Substitutions in a minibinder directed against FlgC

The target is FlgC, a flagellar basal-body rod protein from Phyllobacteriaceae. The site lies mainly on two helical stretches of its chain, where nonpolar side chains sit among charged ones.

Target sequence: MDPLKASMGVSGSALALQSLRMRVISENIANAEVAPVKPGDEPYQRKYVSFASMVDRSENITSVRLDKIGSFGNEFRLVSNPGHIAADENGMVKMPKVDMFMEMADMRETIRSYEANLQSMKRARSMISMAIDMMKG

Starting minibinder, 74 residues: MDPREVVARYDFPPEVRRALLEGESTEVPPPESSTVASIWVIRGRGELYVAIILKDGRVKVILLSEDGFRVIEN

In silico complex, binder last:
Amino acid sequence: MDPLKASMGVSGSALALQSLRMRVISENIANAEVAPVKPGDEPYQRKYVSFASMVDRSENITSVRLDKIGSFGNEFRLVSNPGHIAADENGMVKMPKVDMFMEMADMRETIRSYEANLQSMKRARSMISMAIDMMKG
Amino acid sequence: MDPREVVARYDFPPEVRRALLEGESTEVPPPESSTVASIWVIRGRGELYVAIILKDGRVKVILLSEDGFRVIEN
């Protein structure tokens, strides 16, 4: 396979995966502090994205693909808030189990990877476009 | 959507609105989702913001730095 075409393929797949990560992280961030409507209700469940590595032996490259988007279910943190409408008899509210520090760190890394792959894609596309123009003459 | 359209439609903090209009910004193409409408990566005068626009109209903005983050309240 043409090295430029292989580079564009890897970068395109990475862009799609990083865009999906940003979406999932954004959902977690947006819902991190949303309390349930009533006592005993389960809160928003944190989502995660898992990836799988694939080795293309014919092209001698390693790529990453989506494995799944999931949640662990039935996870929450108890927060003391006796005045809240969703507080139980002990004054505790079930809140989403989302660590904002970890979500923001993940977002920063995801943006870094997205931008790097976008620049790589743009460079590869420019090089292919120039090669095509040279052949047209 | 271009930056002028997005700042007219959604309520951004003033410093973020300025970065959107004067800096470099990129709308990240949204994958499948019923809750996130758009994600914007916004580079101002040395700042990096992420604006999360939700389908219910809420906007969440985060200032990202090399050593941390800060949620920007509107």

All structures and binding effects described here are computed, and none has been measured.

In the starting model, a binder loop spanning V28 to V36 lies along target S19 to E27. The binder's strands cover target I29 and A30 and the second stretch, from M100 to E115. Each candidate is built on and compared with the baseline, the best design so far. Substitutions always refer to the binder.

The P29K/V41K/S65T candidate is predicted to lose affinity. Binder V41 rests against target I111, whereas the lysine lies against E115 instead. Position 29 keeps its backbone hydrogen bond to target S19, and binder T65 and E66 gain backbone bonds to target R108. Losing the nonpolar contact may outweigh those gains.

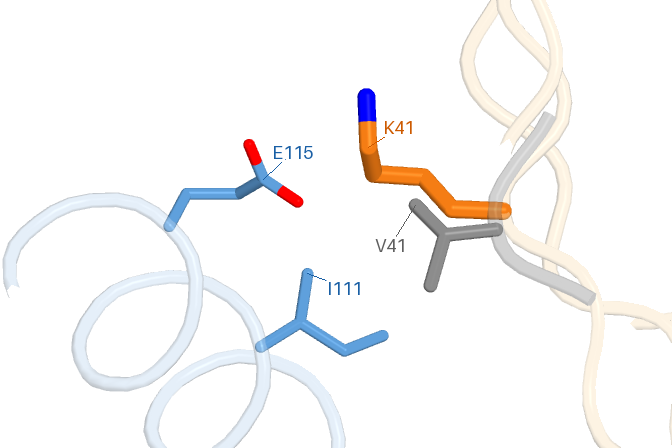
V41K near target I111 and E115, with the old side chain gray, the new one orange and target residues blue. Throughout, dashed lines are the polar contacts of just the one model drawn; the text counts only contacts that most of the models share.

V28M/L54F/L64F yields a binder expected to grip the target far less firmly. In the baseline, loop residue V28 meets target S19, M22 and Y114, while strand residues L54 and L64 meet target A30 and R108, respectively. All the replacements are larger and may crowd the interface, but the candidate cannot be placed reliably.

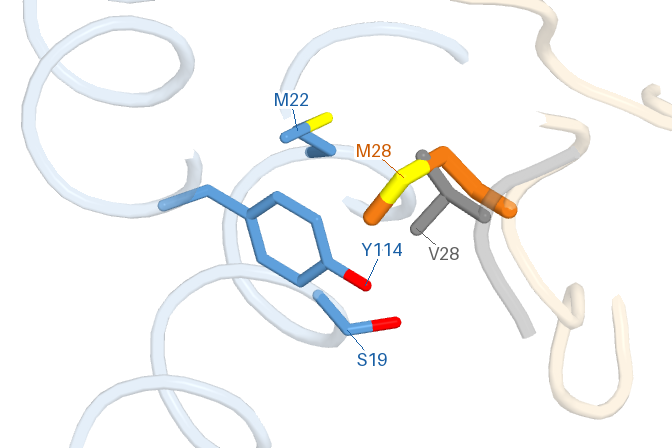
V28M with target S19, M22 and Y114.

If P31A/E66N is applied, predicted binding falls steeply, and no dependable pose emerges. Binder P31 ordinarily nestles against target S19, L20 and R23, whereas E66 only grazes target R108. Removing the proline ring, which both fills space and stiffens the loop, is the likelier cause.

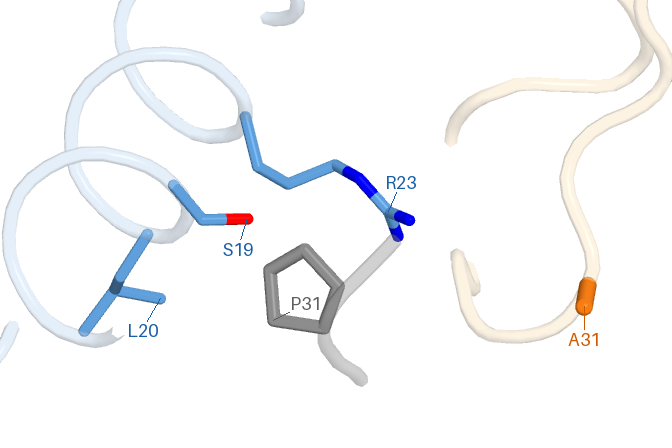
P31A laid onto the baseline pose, with target S19, L20 and R23.

The computed verdict on E32D/I39K/R43K is greatly reduced binding. On the binder's second strand, I39 contacts target M22 and R43 forms a salt bridge with target E115; binder E32 is peripheral. A charge beside the nonpolar methionine could be costly, although the new arrangement is too uncertain to confirm this.

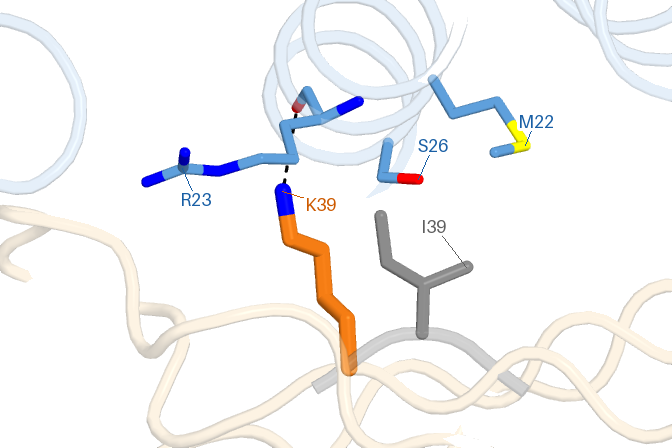
I39K with target M22, R23 and S26.

Against the baseline, E32F/L48M/I62S ranks far lower for predicted binding and has no trustworthy pose. Binder E32 and L48 hardly reach the target, but I62, on the fourth strand, links target I29 and M104 across the two helices. A small, polar serine would probably leave that space unfilled.

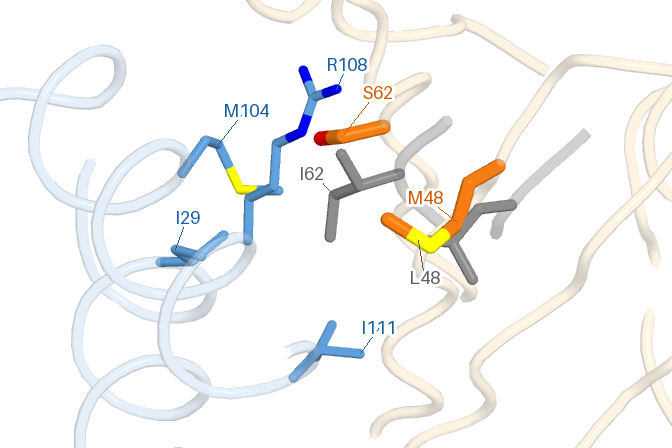
I62S and L48M with target I29, M104, R108 and I111.

The modelled interaction of S34P/F69Y/I72W loses much of its strength. Of the original residues, only F69 steadily engages the target, reaching from the fifth strand to target M100, F101 and M104. The candidate's placement is unresolved, and the contacts do not identify a cause.

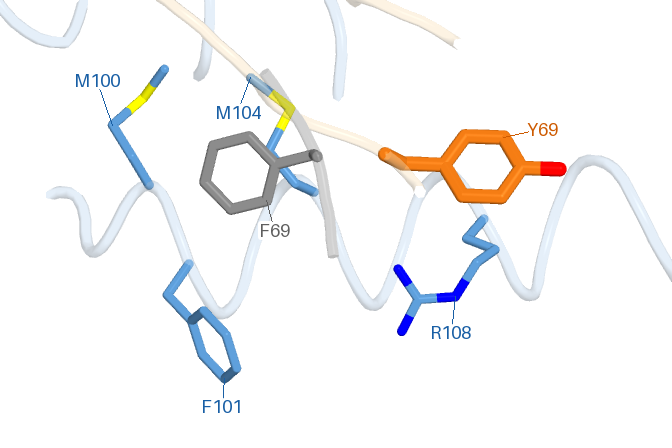
F69Y laid onto the baseline pose, with target M100, F101, M104 and R108.

The R43K/F69Y/V71P candidate is predicted to keep roughly the baseline's affinity and is not adopted. Lysine preserves the salt bridge to target E115, tyrosine covers the same patch as phenylalanine, and proline gives up only a marginal contact with target M104. The earlier losses involving R43K or F69Y therefore probably depend on the accompanying substitutions.

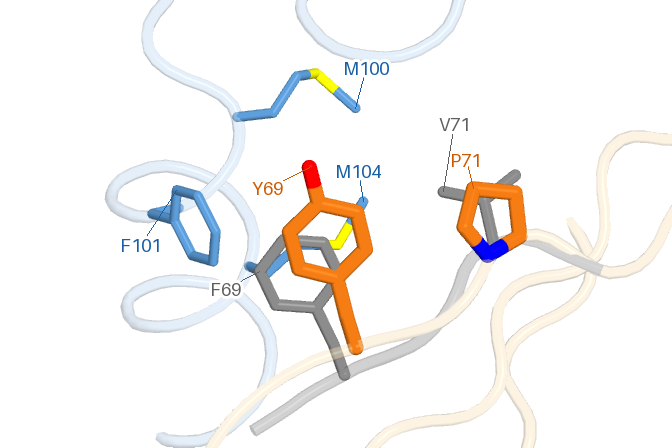
F69Y and V71P with target M100, F101 and M104.

R43D/V50I/R58M yields a binder with a much weaker predicted grip and no reliable placement. Aspartate puts a negative charge where binder R43 pairs with target E115, so repulsion is plausible. Isoleucine also adds bulk against target M107, and methionine removes a charge near target A30; either could contribute.

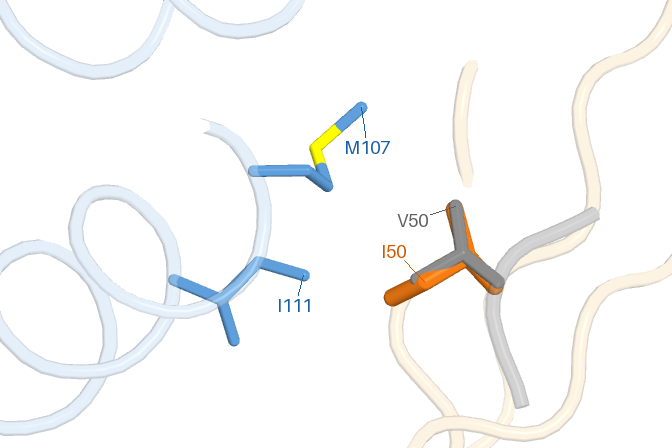
V50I with target M107 and I111.

With P30I/P31Q/I39K, computed binding drops sharply. Binder P30 and P31 both lean on target R23 in the baseline, and replacing them may loosen the loop. Lysine again displaces the nonpolar partner of target M22. Without a credible pose, these effects cannot be separated.

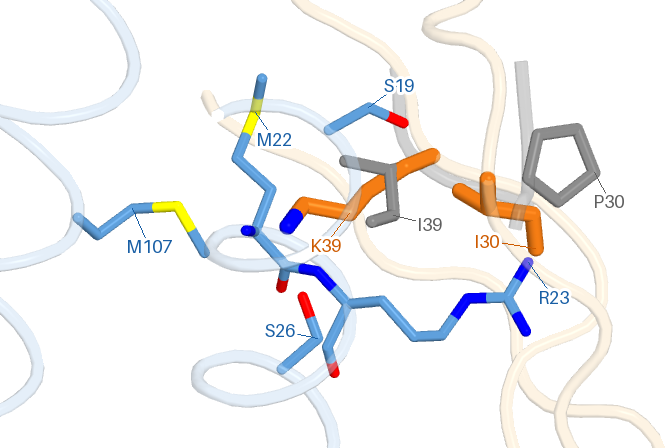
I39K and P30I laid onto the baseline pose, with target S19, M22, R23, S26 and M107.

The prediction for E32Y/S33Q/L64E is severely reduced binding, with the geometry undetermined. Binder S33 hydrogen-bonds to target R23 and E27, a spacing that the longer glutamine may not fit. Glutamate at 64 might seem suited to target R108, but it sacrifices the leucine that lies against that arginine.

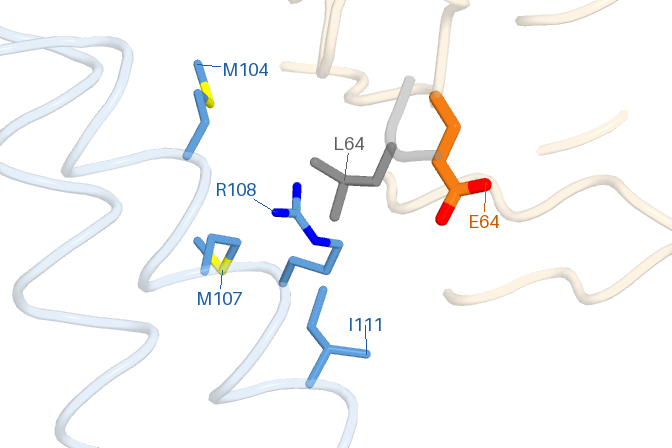
L64E laid onto the baseline pose, with target M104, M107, R108 and I111.

Compared with the baseline, V36Y/L64M ranks much lower for modelled binding. Binder V36 fits against target R23, S26 and E27, and its backbone bonds to R23. Tyrosine may be too large there, although the pose is uncertain and the leucine beside target R108 is also replaced.

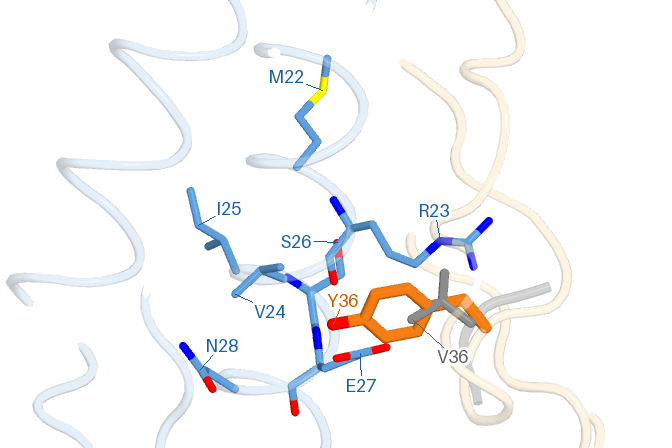
V36Y laid onto the baseline pose, with target M22 through N28.

The interaction made by T26R/S65L gains predicted strength, and this candidate becomes the baseline. On the binder's first strand, T26 has no lasting contact, whereas arginine reaches target L118 despite the like charge of nearby K122. Position 65 goes from skimming target R108 to bonding with it through the backbone. Either change could account for the gain.

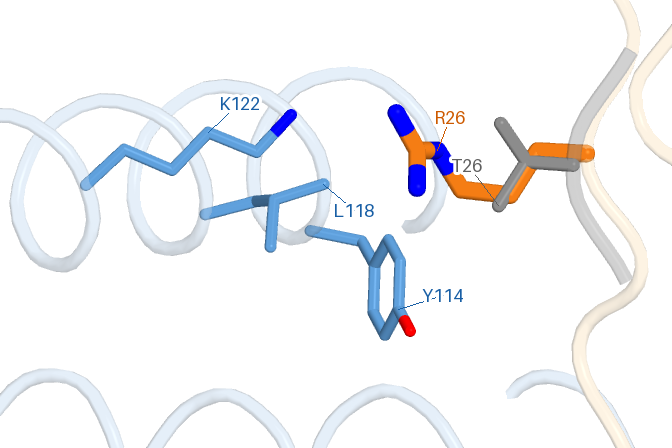
T26R with target Y114, L118 and K122.

The R26N/E32Q/S34P candidate is expected to retain about the same affinity, and the baseline stands. Asparagine loses the contact with target L118, while binder Q32 and P34 only brush target R23, the proline also skimming E27. The arginine's contact thus appears dispensable. Tolerance of S34P also casts suspicion on I72W in the earlier S34P/F69Y/I72W loss.

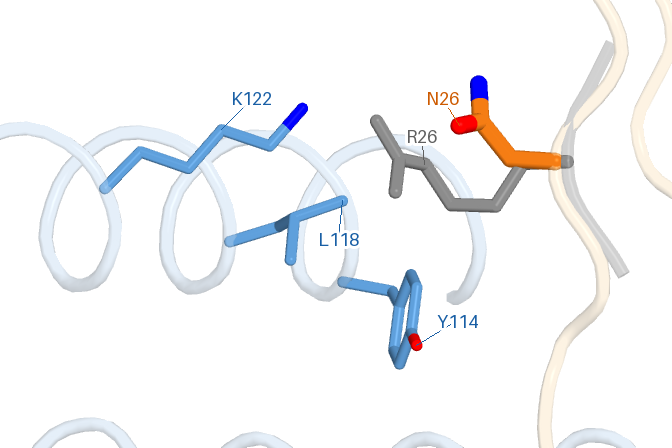
R26N with target Y114, L118 and K122.

E32Q/E66A yields a binder predicted to hold the target less firmly. Both loop positions remain marginal, near target R23 and R108, respectively. Elsewhere, binder V28 loses target Y114, while binder R26 gains a salt bridge to target E115 and binder I39 meets target R23. These mixed shifts do not clearly explain the decline.

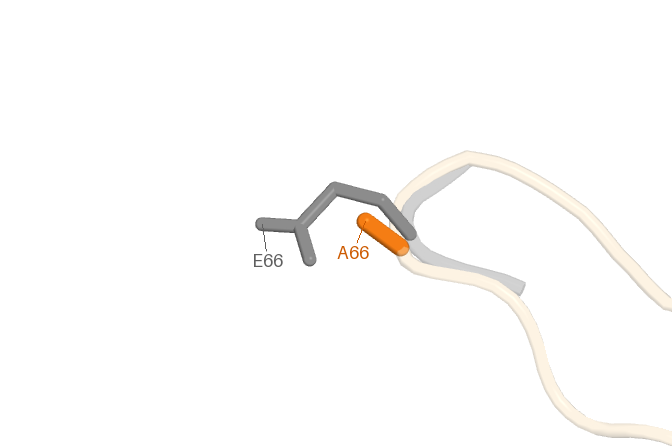
E66A, with no target residue close enough to be drawn.

If L65K/E66D/F69W is applied, predicted binding stays about level, and the substitutions are not kept. Tryptophan still covers target M100, F101 and M104, suggesting room for different aromatic rings. Position 65 loses its backbone bond to target R108, perhaps offset by contacts gained between binder L48 and target I111 and between binder I62 and target I29.

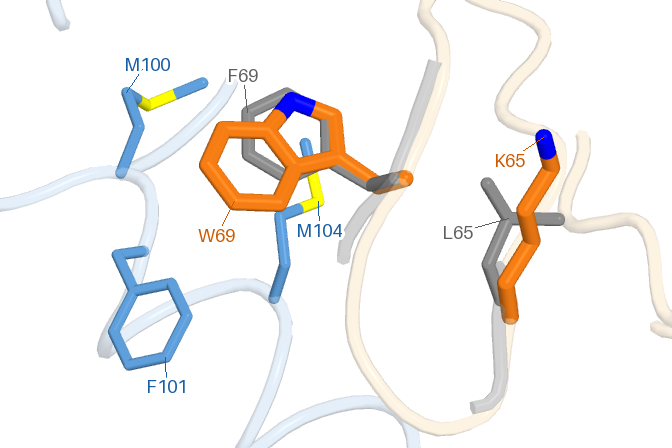
F69W and L65K with target M100, F101 and M104.

The computed verdict on T35I/V41L/F69Y is improved binding, and all three substitutions enter the baseline. Binder T35 scarcely reaches target A30 and N31, but isoleucine settles against target E27. Leucine at 41 retains target I111, which binder L48 now also engages, and tyrosine keeps the contacts of phenylalanine. Fuller packing may explain the gain, even though binder P31 no longer rests on target R23.

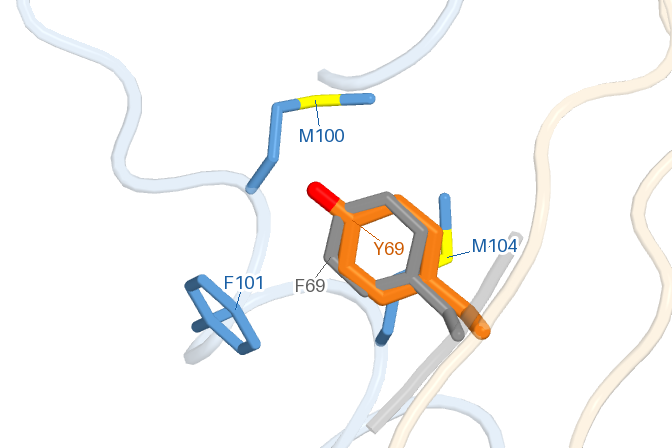
F69Y with target M100, F101 and M104.

Set against this baseline, I35T/Y69F/N74R ranks lower for predicted binding. Threonine largely withdraws from target E27, and binder P31 loses target S19. Phenylalanine keeps the ring contacts, and binder R74 finds no steady partner. Because binder L41 remains, the result suggests that I35, Y69 or both contribute, though a cost from N74R is not excluded.

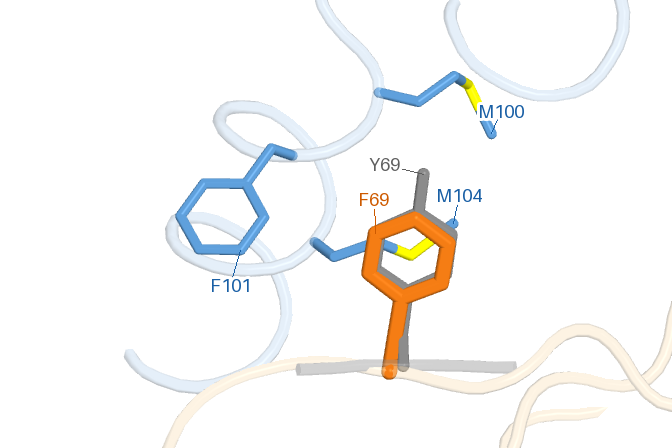
Y69F with target M100, F101 and M104.

The modelled interaction of V50T/R58V/K60Y is far weaker, with no convincing pose. In the baseline, binder R58 hydrogen-bonds to the backbone of target A30, and binder K60 lies against that alanine. A valine side chain cannot make the bond, and tyrosine may fit poorly. Threonine also brings a hydroxyl near nonpolar target M107 and I111.

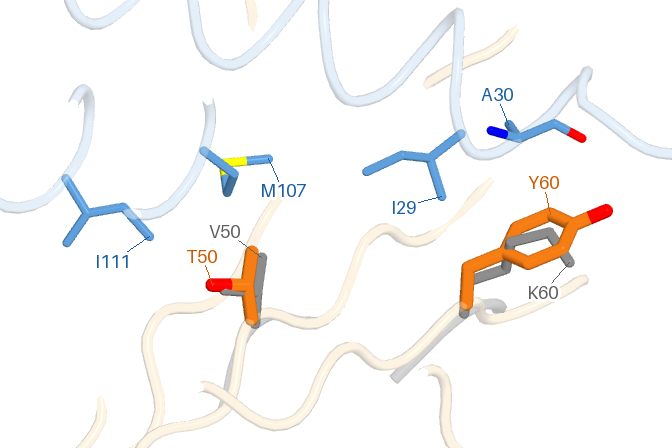
K60Y and V50T laid onto the baseline pose, with target I29, A30, M107 and I111.

The best design overall carries T26R/T35I/V41L/S65L/F69Y. It is predicted to bind better than the starting design, and its interface is modelled with confidence.

Final sequence: MDPREVVARYDFPPEVRRALLEGESREVPPPESSIVASIWLIRGRGELYVAIILKDGRVKVILLLEDGYRVIEN

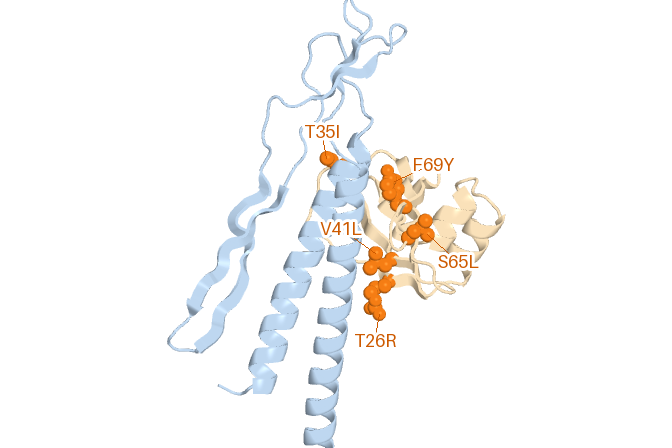
The whole final complex, with the target pale blue, the binder pale orange and side chains that differ from the start as orange spheres.

Because every candidate combines substitutions, preferences at single positions remain inferences. The predictions favor nonpolar coverage of both FlgC helices: binder V28 and I39 on target M22, binder I52 and I62 on target I29, binder L54 on target A30, binder L64 on target M104 and R108, and binder L41 and L48 on target I111. Binder position 69 suits an aromatic ring over target M100, F101 and M104, with tyrosine present in the best combination.

In the binder loop, the predictions favor prolines at 30 and 31, compact residues at 33 and 36, and isoleucine at 35. The favored polar contacts are a positive residue at 43 opposite target E115, arginine at 58 reaching the backbone of target A30, and binder backbone bonds to target S19, R23 and R108. Binder positions 26, 34 and 65 appear more permissive. Changes to avoid, judging by the predicted losses they accompany, are lysine at 39 or 41, polar residues at 62 or 64, a negative charge at 43, removal of P31, and bulky rings at 36, 54, 60 or 64.